# A helical minibinder on the surface of a bacterial ferredoxin

The binder covers a patch of bacterial ferredoxin made mostly of loops, with a short stretch of strand. Leucine, isoleucine, valine, proline and aromatic side chains give it a largely nonpolar character, while aspartates and exposed backbone offer polar partners.

Target sequence: MSPANRIEITVDRALCIGSGDCVDTAPDVFQLDDEDKAVVVDADGAPLEDVIAAAGNCPVAAIFVVGEDGDLYP

Starting binder, 94 residues: GPSGKKLSKLSAEELRRLFIEFFKNNAEKYAPYVKDGVSLEEFERKLAYIYRDFFRALLDEGYELDKKSVKRFHRSMNGPFDEKKMEELKRLLQ

Backbone model:
């Protein structure tokens, strides 16, 4: 079954500094792994607006959100 | 020349200067982001794109990114964006 948001979320691990801002914003979508890097645990874990807000709170802009019609964030 | 570049060795002013140089060197790409008619909300998202490009360029040059240095950079850029930051960036491209 496809995710309800019909989106692809990518975290650039090289850019990710483990700040945790995305997890604080959307903890059901993002979590930090054992290396303090953000990973997507459930792309459907929050409404699209909250996914975008979580991506926007990343201080290095390491998170991309792409929808069916193109880039949603940035 | 330096080997093993570390952002932690740079002051906030030096980080800001690196960003300004990067931004000006990419003026053609970023001029549309700061033109008249761009809302503050749209500018905020475009600025995130510019910052990502900047941090990627630093990684490509061999810098290591750390939480403290990134936070120091954002403080040097006066935290969240506002109309003053947008006007400052517009001025840099003239």
């Amino acid at each position: 079954m496809s995710p309800a948001n019909r989106i692809e979320i990518t975290v650039d691990r090289a850019l990710c500094i483990g700040s945790g801002d995305c997890v604080d914003t959307a903890p059901d979508v993002f979590q930090l792994d054992d290396e303090d890097k953000a990973v997507v645990v459930d792309a459907d874990g929050a409404p699209l607006e909250d996914v975008i807000a979580a991506a926007g709170n990343c201080p290095v802009a390491a998170i991309f959100v792409v929808g069916e019609d193109g880039d949603l964030y940035p | 020349g330096p080997s093993g570049k570390k952002l932690s060795k740079l002051s906030a002013e030096e980080l800001r200067r690196l960003f300004i140089e990067f931004f000006k060197n990419n003026a053609e790409k970023y001029a549309p982001y700061v033109k008249d008619g761009v809302s503050l909300e749209e500018f905020e998202r475009k600025l995130a794109y510019i910052y990502r490009d900047f941090f990627r360029a630093l990684l490509d040059e061999g810098y290591e990114l750390d939480k403290k240095s990134v936070k120091r950079f954002h403080r040097s850029m006066n935290g969240p964006f506002d109309e003053k930051k947008m006007e400052e960036l517009k001025r840099l491209l003239q």

All structures and binding outcomes here are predicted by computer, not measured.

From the binder's second helix, Tyr49 rests on target Pro74, Arg52 on target Leu15, Ala61 and Phe64, Phe55 on target Val60, and Leu59 on target Ala14 and Leu15. Binder Arg56 forms a salt bridge with target Asp12. From the third helix, Lys67 lies along target Ile17 and Gly18, Val70 meets target Ile17, Pro59 and Val60, and His74 hydrogen-bonds to the backbone of target Pro59. This design is the first running best.

## A48E/R52K

The A48E/R52K mutant is predicted to bind far worse. Binder Ala48 only grazes target Ala61 and Tyr73, so glutamate brings charge to a mostly nonpolar spot, while lysine lacks the flat guanidinium of binder Arg52. Either could be costly, but no reliable complex emerges to show which.

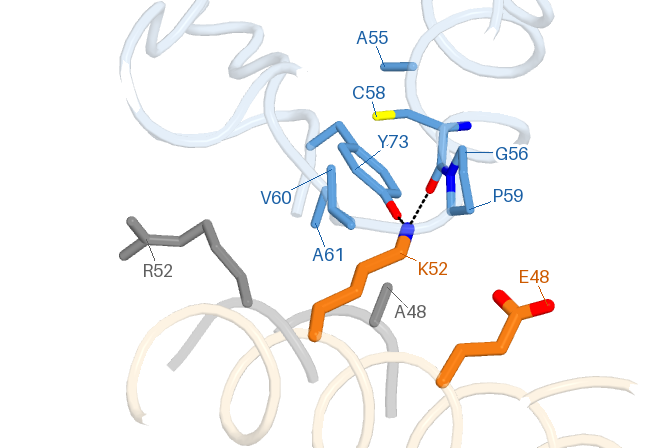
R52K and A48E near target Val60, Ala61 and Tyr73, with old side chains gray, new ones orange and target residues blue. Each close-up shows one of several predicted models, with close polar atoms joined by dashes; some don't hold up in repeat predictions, and the text doesn't count them.

## R56N/V70L

R56N/V70L brings a large predicted loss and leaves the binder's placement uncertain. Asparagine cannot reproduce the salt bridge to target Asp12, and leucine may crowd the space that valine fills among target Ile17, Pro59 and Val60.

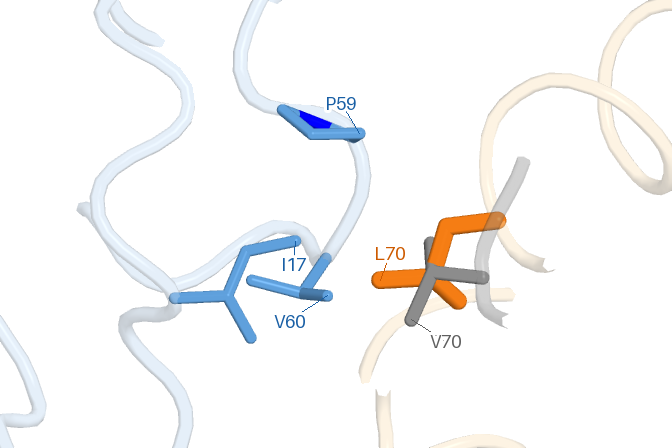
V70L beside target Ile17, Pro59 and Val60.

## R52F/H74T

Predicted binding is weaker with R52F/H74T. Phenylalanine strips the polar tip from binder position 52, and threonine may be too short to reach the backbone of target Pro59. Without a dependable structure, both explanations are conjecture.

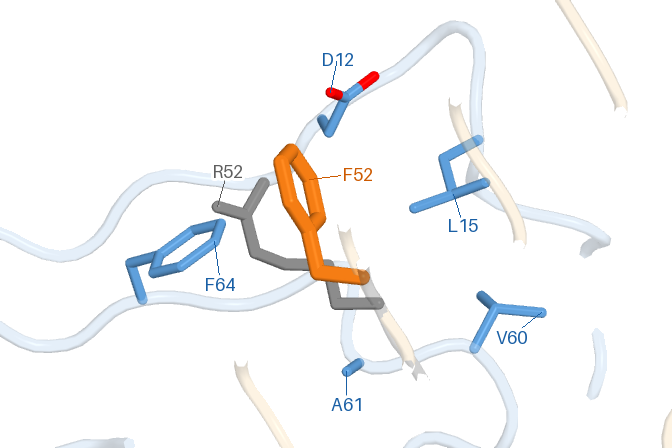
R52F among target Asp12, Leu15, Ala61 and Phe64.

## R45D/L65H

The calculation strongly disfavors R45D/L65H and finds no convincing docking. Both original residues are peripheral: binder Arg45 brushes target Tyr73 and Pro74, and binder Leu65, in a loop, brushes target Leu15 and Ile17. Such light contacts hardly explain the loss, though the acidic target may repel an added aspartate.

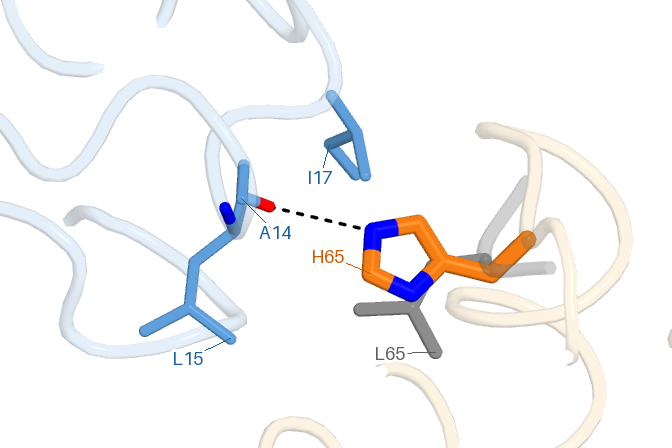
L65H near target Ala14, Leu15 and Ile17.

## N25R/E88A

N25R/E88A leaves predicted binding about the same and is not kept. These positions, in the binder's first and fourth helices, make no lasting target contact before or after. Elsewhere, binder Leu65 settles against target Ile17 without evident benefit.

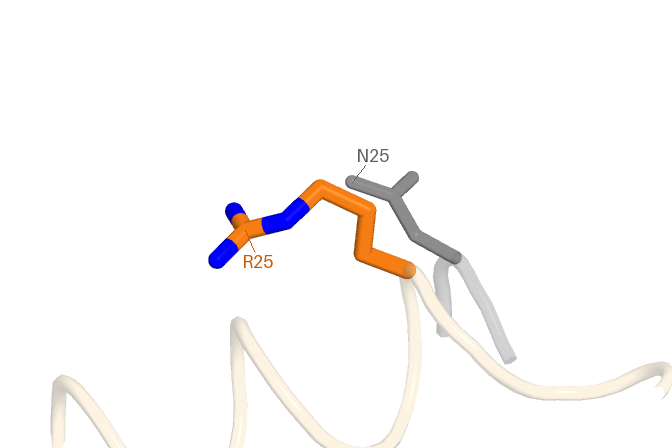
N25R, with no target residue close enough to draw.

## A48Y/Y49F

A48Y/Y49F is predicted to weaken binding greatly, with no well-defined complex. Tyrosine may be too bulky for the alanine's place near target Ala61 and Tyr73. Binder position 49, originally against target Pro74, keeps its ring but loses its hydroxyl.

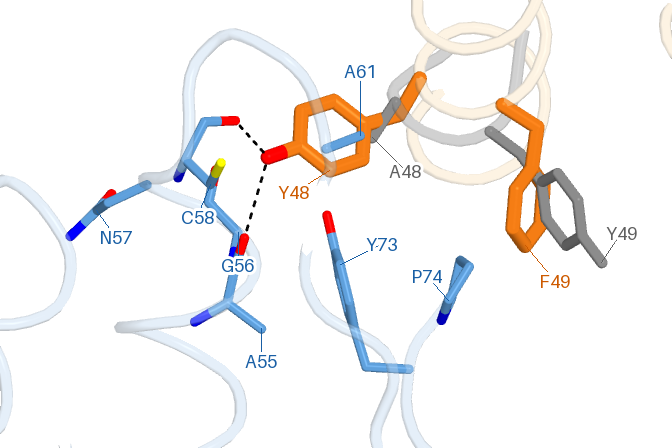
A48Y and Y49F near target Ala61, Tyr73 and Pro74.

## R45V/R52Y

With R45V/R52Y, predicted binding is essentially unchanged, and the running best stands. Binder Val45 sits against target Pro74. Binder Tyr52 preserves the arginine's contacts with target Leu15, Ala61 and Phe64 and adds a hydrogen bond to target Asp12. A flat side chain with a polar tip thus seems able to stand in for arginine.

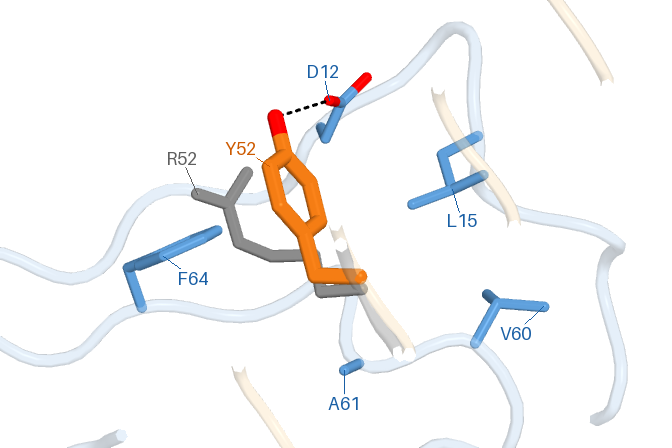
R52Y among target Asp12, Leu15, Ala61 and Phe64.

## R45F/R52F

The R45F/R52F mutant is predicted to bind much worse and cannot be placed reliably. Binder Phe52 lacks the hydroxyl that tyrosine offers target Asp12. That may matter, but so may the new ring at binder position 45, near target Pro74.

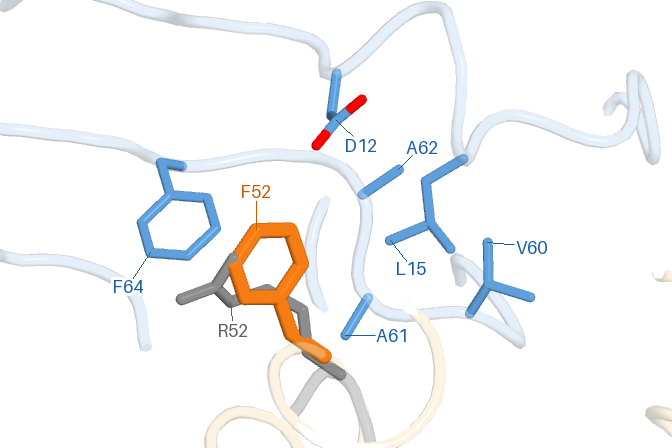
R52F with target Asp12, Leu15, Val60 and Phe64.

## L65H/K67R

Predicted binding falls steeply with L65H/K67R, and the bound geometry is unresolved. Binder Lys67 originally hydrogen-bonds to the backbone of target Gly18, a fit that arginine's broader tip might disturb. Both mutants containing L65H fare badly, suggesting that histidine suits the nonpolar target Leu15 and Ile17 poorly, though neither isolates it.

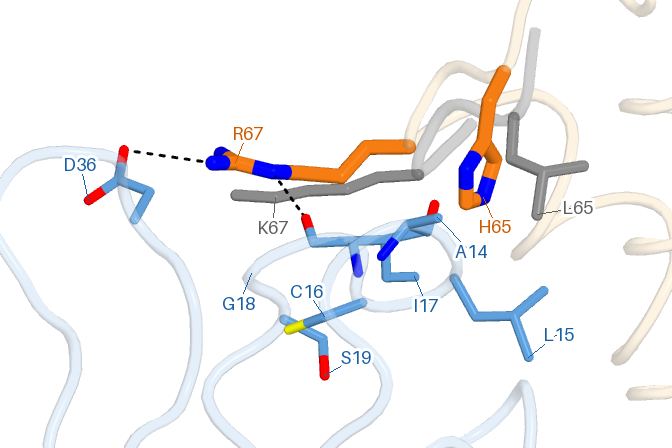
K67R and L65H near target Leu15, Ile17, Gly18 and Asp36.

## R52L/R56E

R52L/R56E is heavily disfavored by the calculation, which yields no trustworthy arrangement. Glutamate probably turns attraction to target Asp12 into repulsion, and leucine offers less reach than arginine across target Leu15, Ala61 and Phe64.

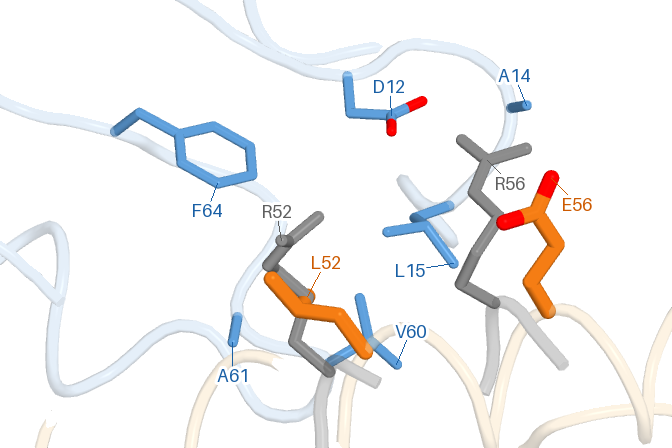
R52L and R56E near target Asp12, Leu15 and Phe64.

## Y49E/R52V

Y49E/R52V gives a large predicted loss, with no settled binding mode. A carboxylate replaces the ring lying on target Pro74, and valine is probably too short to span target Leu15, Ala61 and Phe64. Both edits also make the binder more negative.

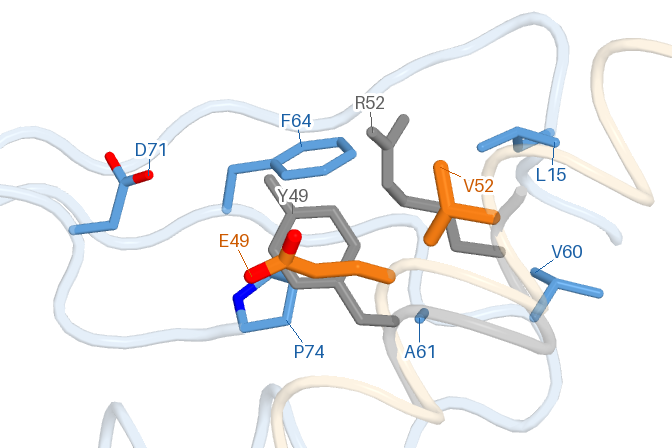
R52V and Y49E near target Leu15, Phe64, Asp71 and Pro74.

## L59W/H74Q

Predicted binding is far weaker for L59W/H74Q. Tryptophan may overfill the leucine's site on target Ala14 and Leu15, and glutamine may miss the histidine's bond to the backbone of target Pro59. The modelled complex is too uncertain to check either idea.

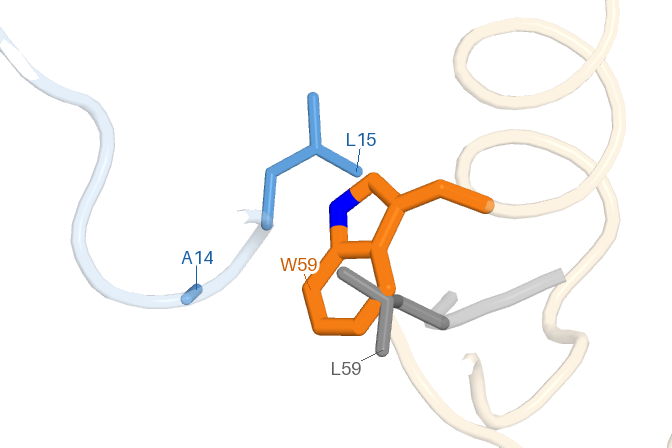
L59W beside target Ala14 and Leu15.

## Y49S/L59Y

Y49S/L59Y is roughly neutral in the calculation and is set aside. Binder Ser49 still touches target Pro74, so a ring appears dispensable there. Binder Tyr59 keeps target Ala14 but gives up target Leu15, which binder Arg56 now covers, perhaps in compensation.

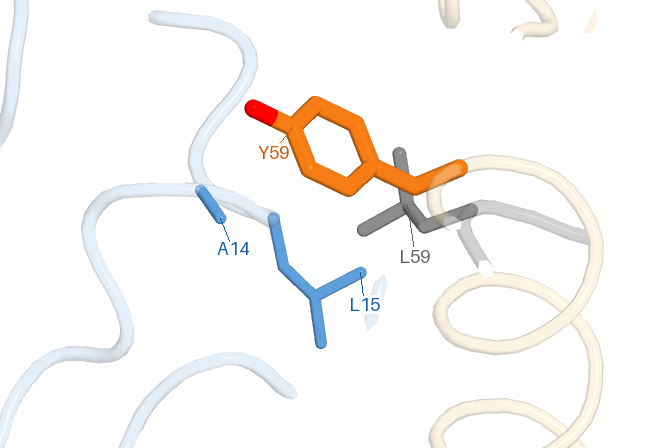
L59Y beside target Ala14 and Leu15.

## K5R/E44K

The K5R/E44K mutant is predicted to bind better and becomes the running best. Neither binder position 5, in a loop, nor 44, in the second helix, holds a steady target contact before or after.

The interface shifts elsewhere. Binder Lys67 gains a salt bridge to target Asp36, and binder Arg56 and Leu65 meet target Leu15 and Ile17, respectively. Binder Val70 leaves target Val60, and binder His74 loses its backbone hydrogen bond. The charge reversal at 44 may improve long-range attraction to the acidic target, but the two edits cannot be separated.

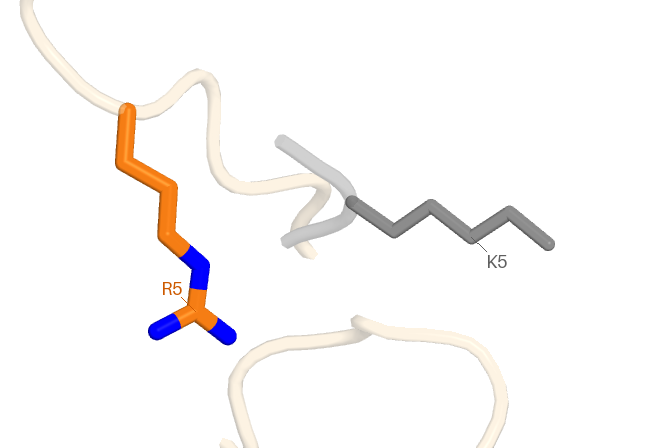
K5R, with the old binder laid onto the new pose and no target residue close enough to draw.

## A48L/R56Y

Against the new running best, A48L/R56Y is a predicted loss. Binder Leu48 lies on target Tyr73 and Pro74, as the alanine now does too. Binder Tyr56 keeps contact with target Leu15 but trades the salt bridge to target Asp12 for a hydrogen bond. Losing the charge pair may outweigh a new bond from binder Arg52 to the backbone of target Ala61.

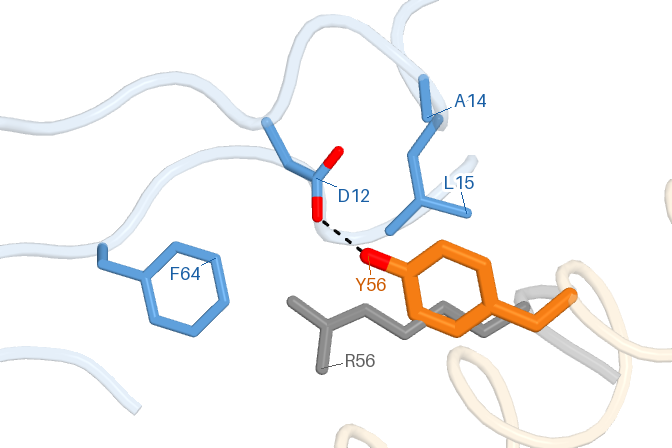
R56Y among target Asp12, Ala14, Leu15 and Phe64.

## A48I/S69G

A48I/S69G is predicted to strengthen binding, and both edits join K5R/E44K in the running best. Binder Ile48 presents more nonpolar surface than alanine to target Tyr73 and Pro74, while binder position 69, in the third helix, has no persistent target contact either way.

Binder Arg52 gains hydrogen bonds to the backbone of target Ala61 and Ile63, and binder Tyr49 reaches target Asp71. In exchange, binder Leu65 releases target Ile17, and binder Lys67 loses its packing on target Gly18 and its bridge to target Asp36. Better seating of the second helix is a plausible cause, although the glycine may contribute.

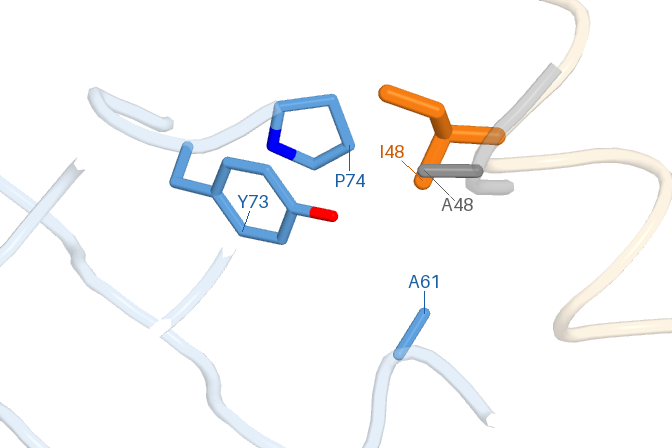
A48I beside target Ala61, Tyr73 and Pro74.

## R45M/K67S

R45M/K67S makes predicted binding much weaker and is discarded. Binder Met45 retains the arginine's contact with target Pro74, but binder Ser67 scarcely reaches target Ile17, against which lysine lies. Binder Tyr49 also slips off target Asp71, while binder Arg52 picks up target Leu15. The shorter side chain at 67, the removal of two positive charges, or both could be responsible.

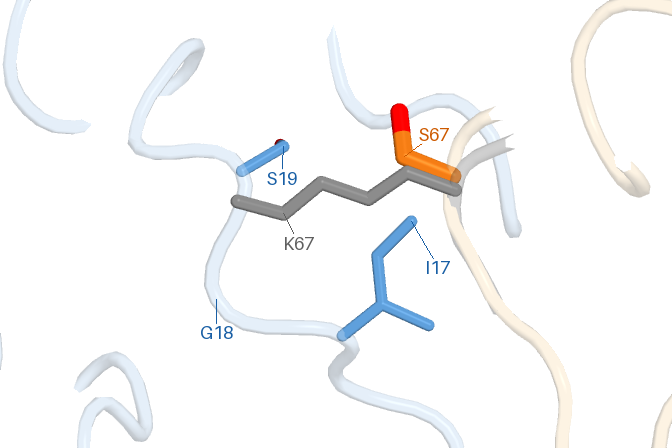
K67S near target Ile17, Gly18 and Ser19.

## The final design: K5R/E44K/A48I/S69G

The best design overall carries K5R/E44K/A48I/S69G. It is predicted to bind far better than the start, with a confidently modelled interface.

Final sequence: GPSGRKLSKLSAEELRRLFIEFFKNNAEKYAPYVKDGVSLEEFKRKLIYIYRDFFRALLDEGYELDKKGVKRFHRSMNGPFDEKKMEELKRLLQ

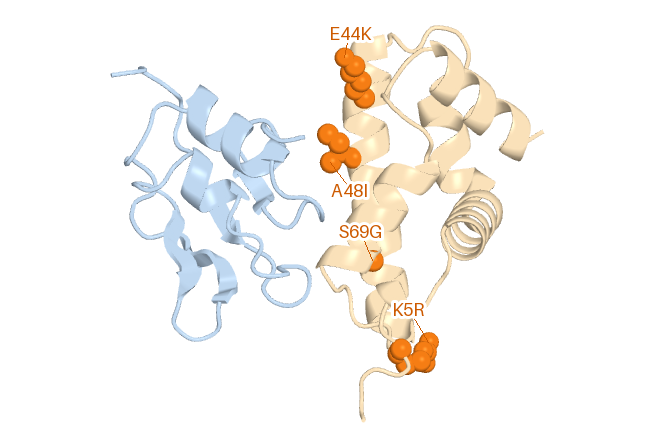
The whole final complex, with the target pale blue, the binder pale orange and side chains that differ from the start as orange spheres.

## What this target wants from a binder

The predictions favor nonpolar packing anchored by two binder arginines. Arg56 pairs with target Asp12, and Arg52 lies on target Phe64 while bonding to the backbone of target Ala61 and Ile63. Tyrosine is the only replacement tried at 52 that appears tolerated.

Around these anchors, the favored binder places Arg45, Ile48 and Tyr49 against target Pro74, with Tyr49 also hydrogen-bonding to target Asp71. Its nonpolar Phe55, Leu59 and Val70 cover the hydrophobic loops, its long Lys67 lies along target Ile17, and its His74 bonds to the backbone of target Pro59. Binder positions 49 and 59 show some latitude, together accepting serine and tyrosine.

Because edits come in pairs, the warnings are tentative. The predictions disfavor binders with acidic residues at 45, 48, 49 or 56, purely nonpolar residues at 52, or no positive charge at 56. They also argue against tyrosine at 48, tryptophan at 59, histidine at 65, and replacing binder Lys67 or His74. Extra positive charge near the interface may help, but it brings no predicted gain at binder positions 25 and 88.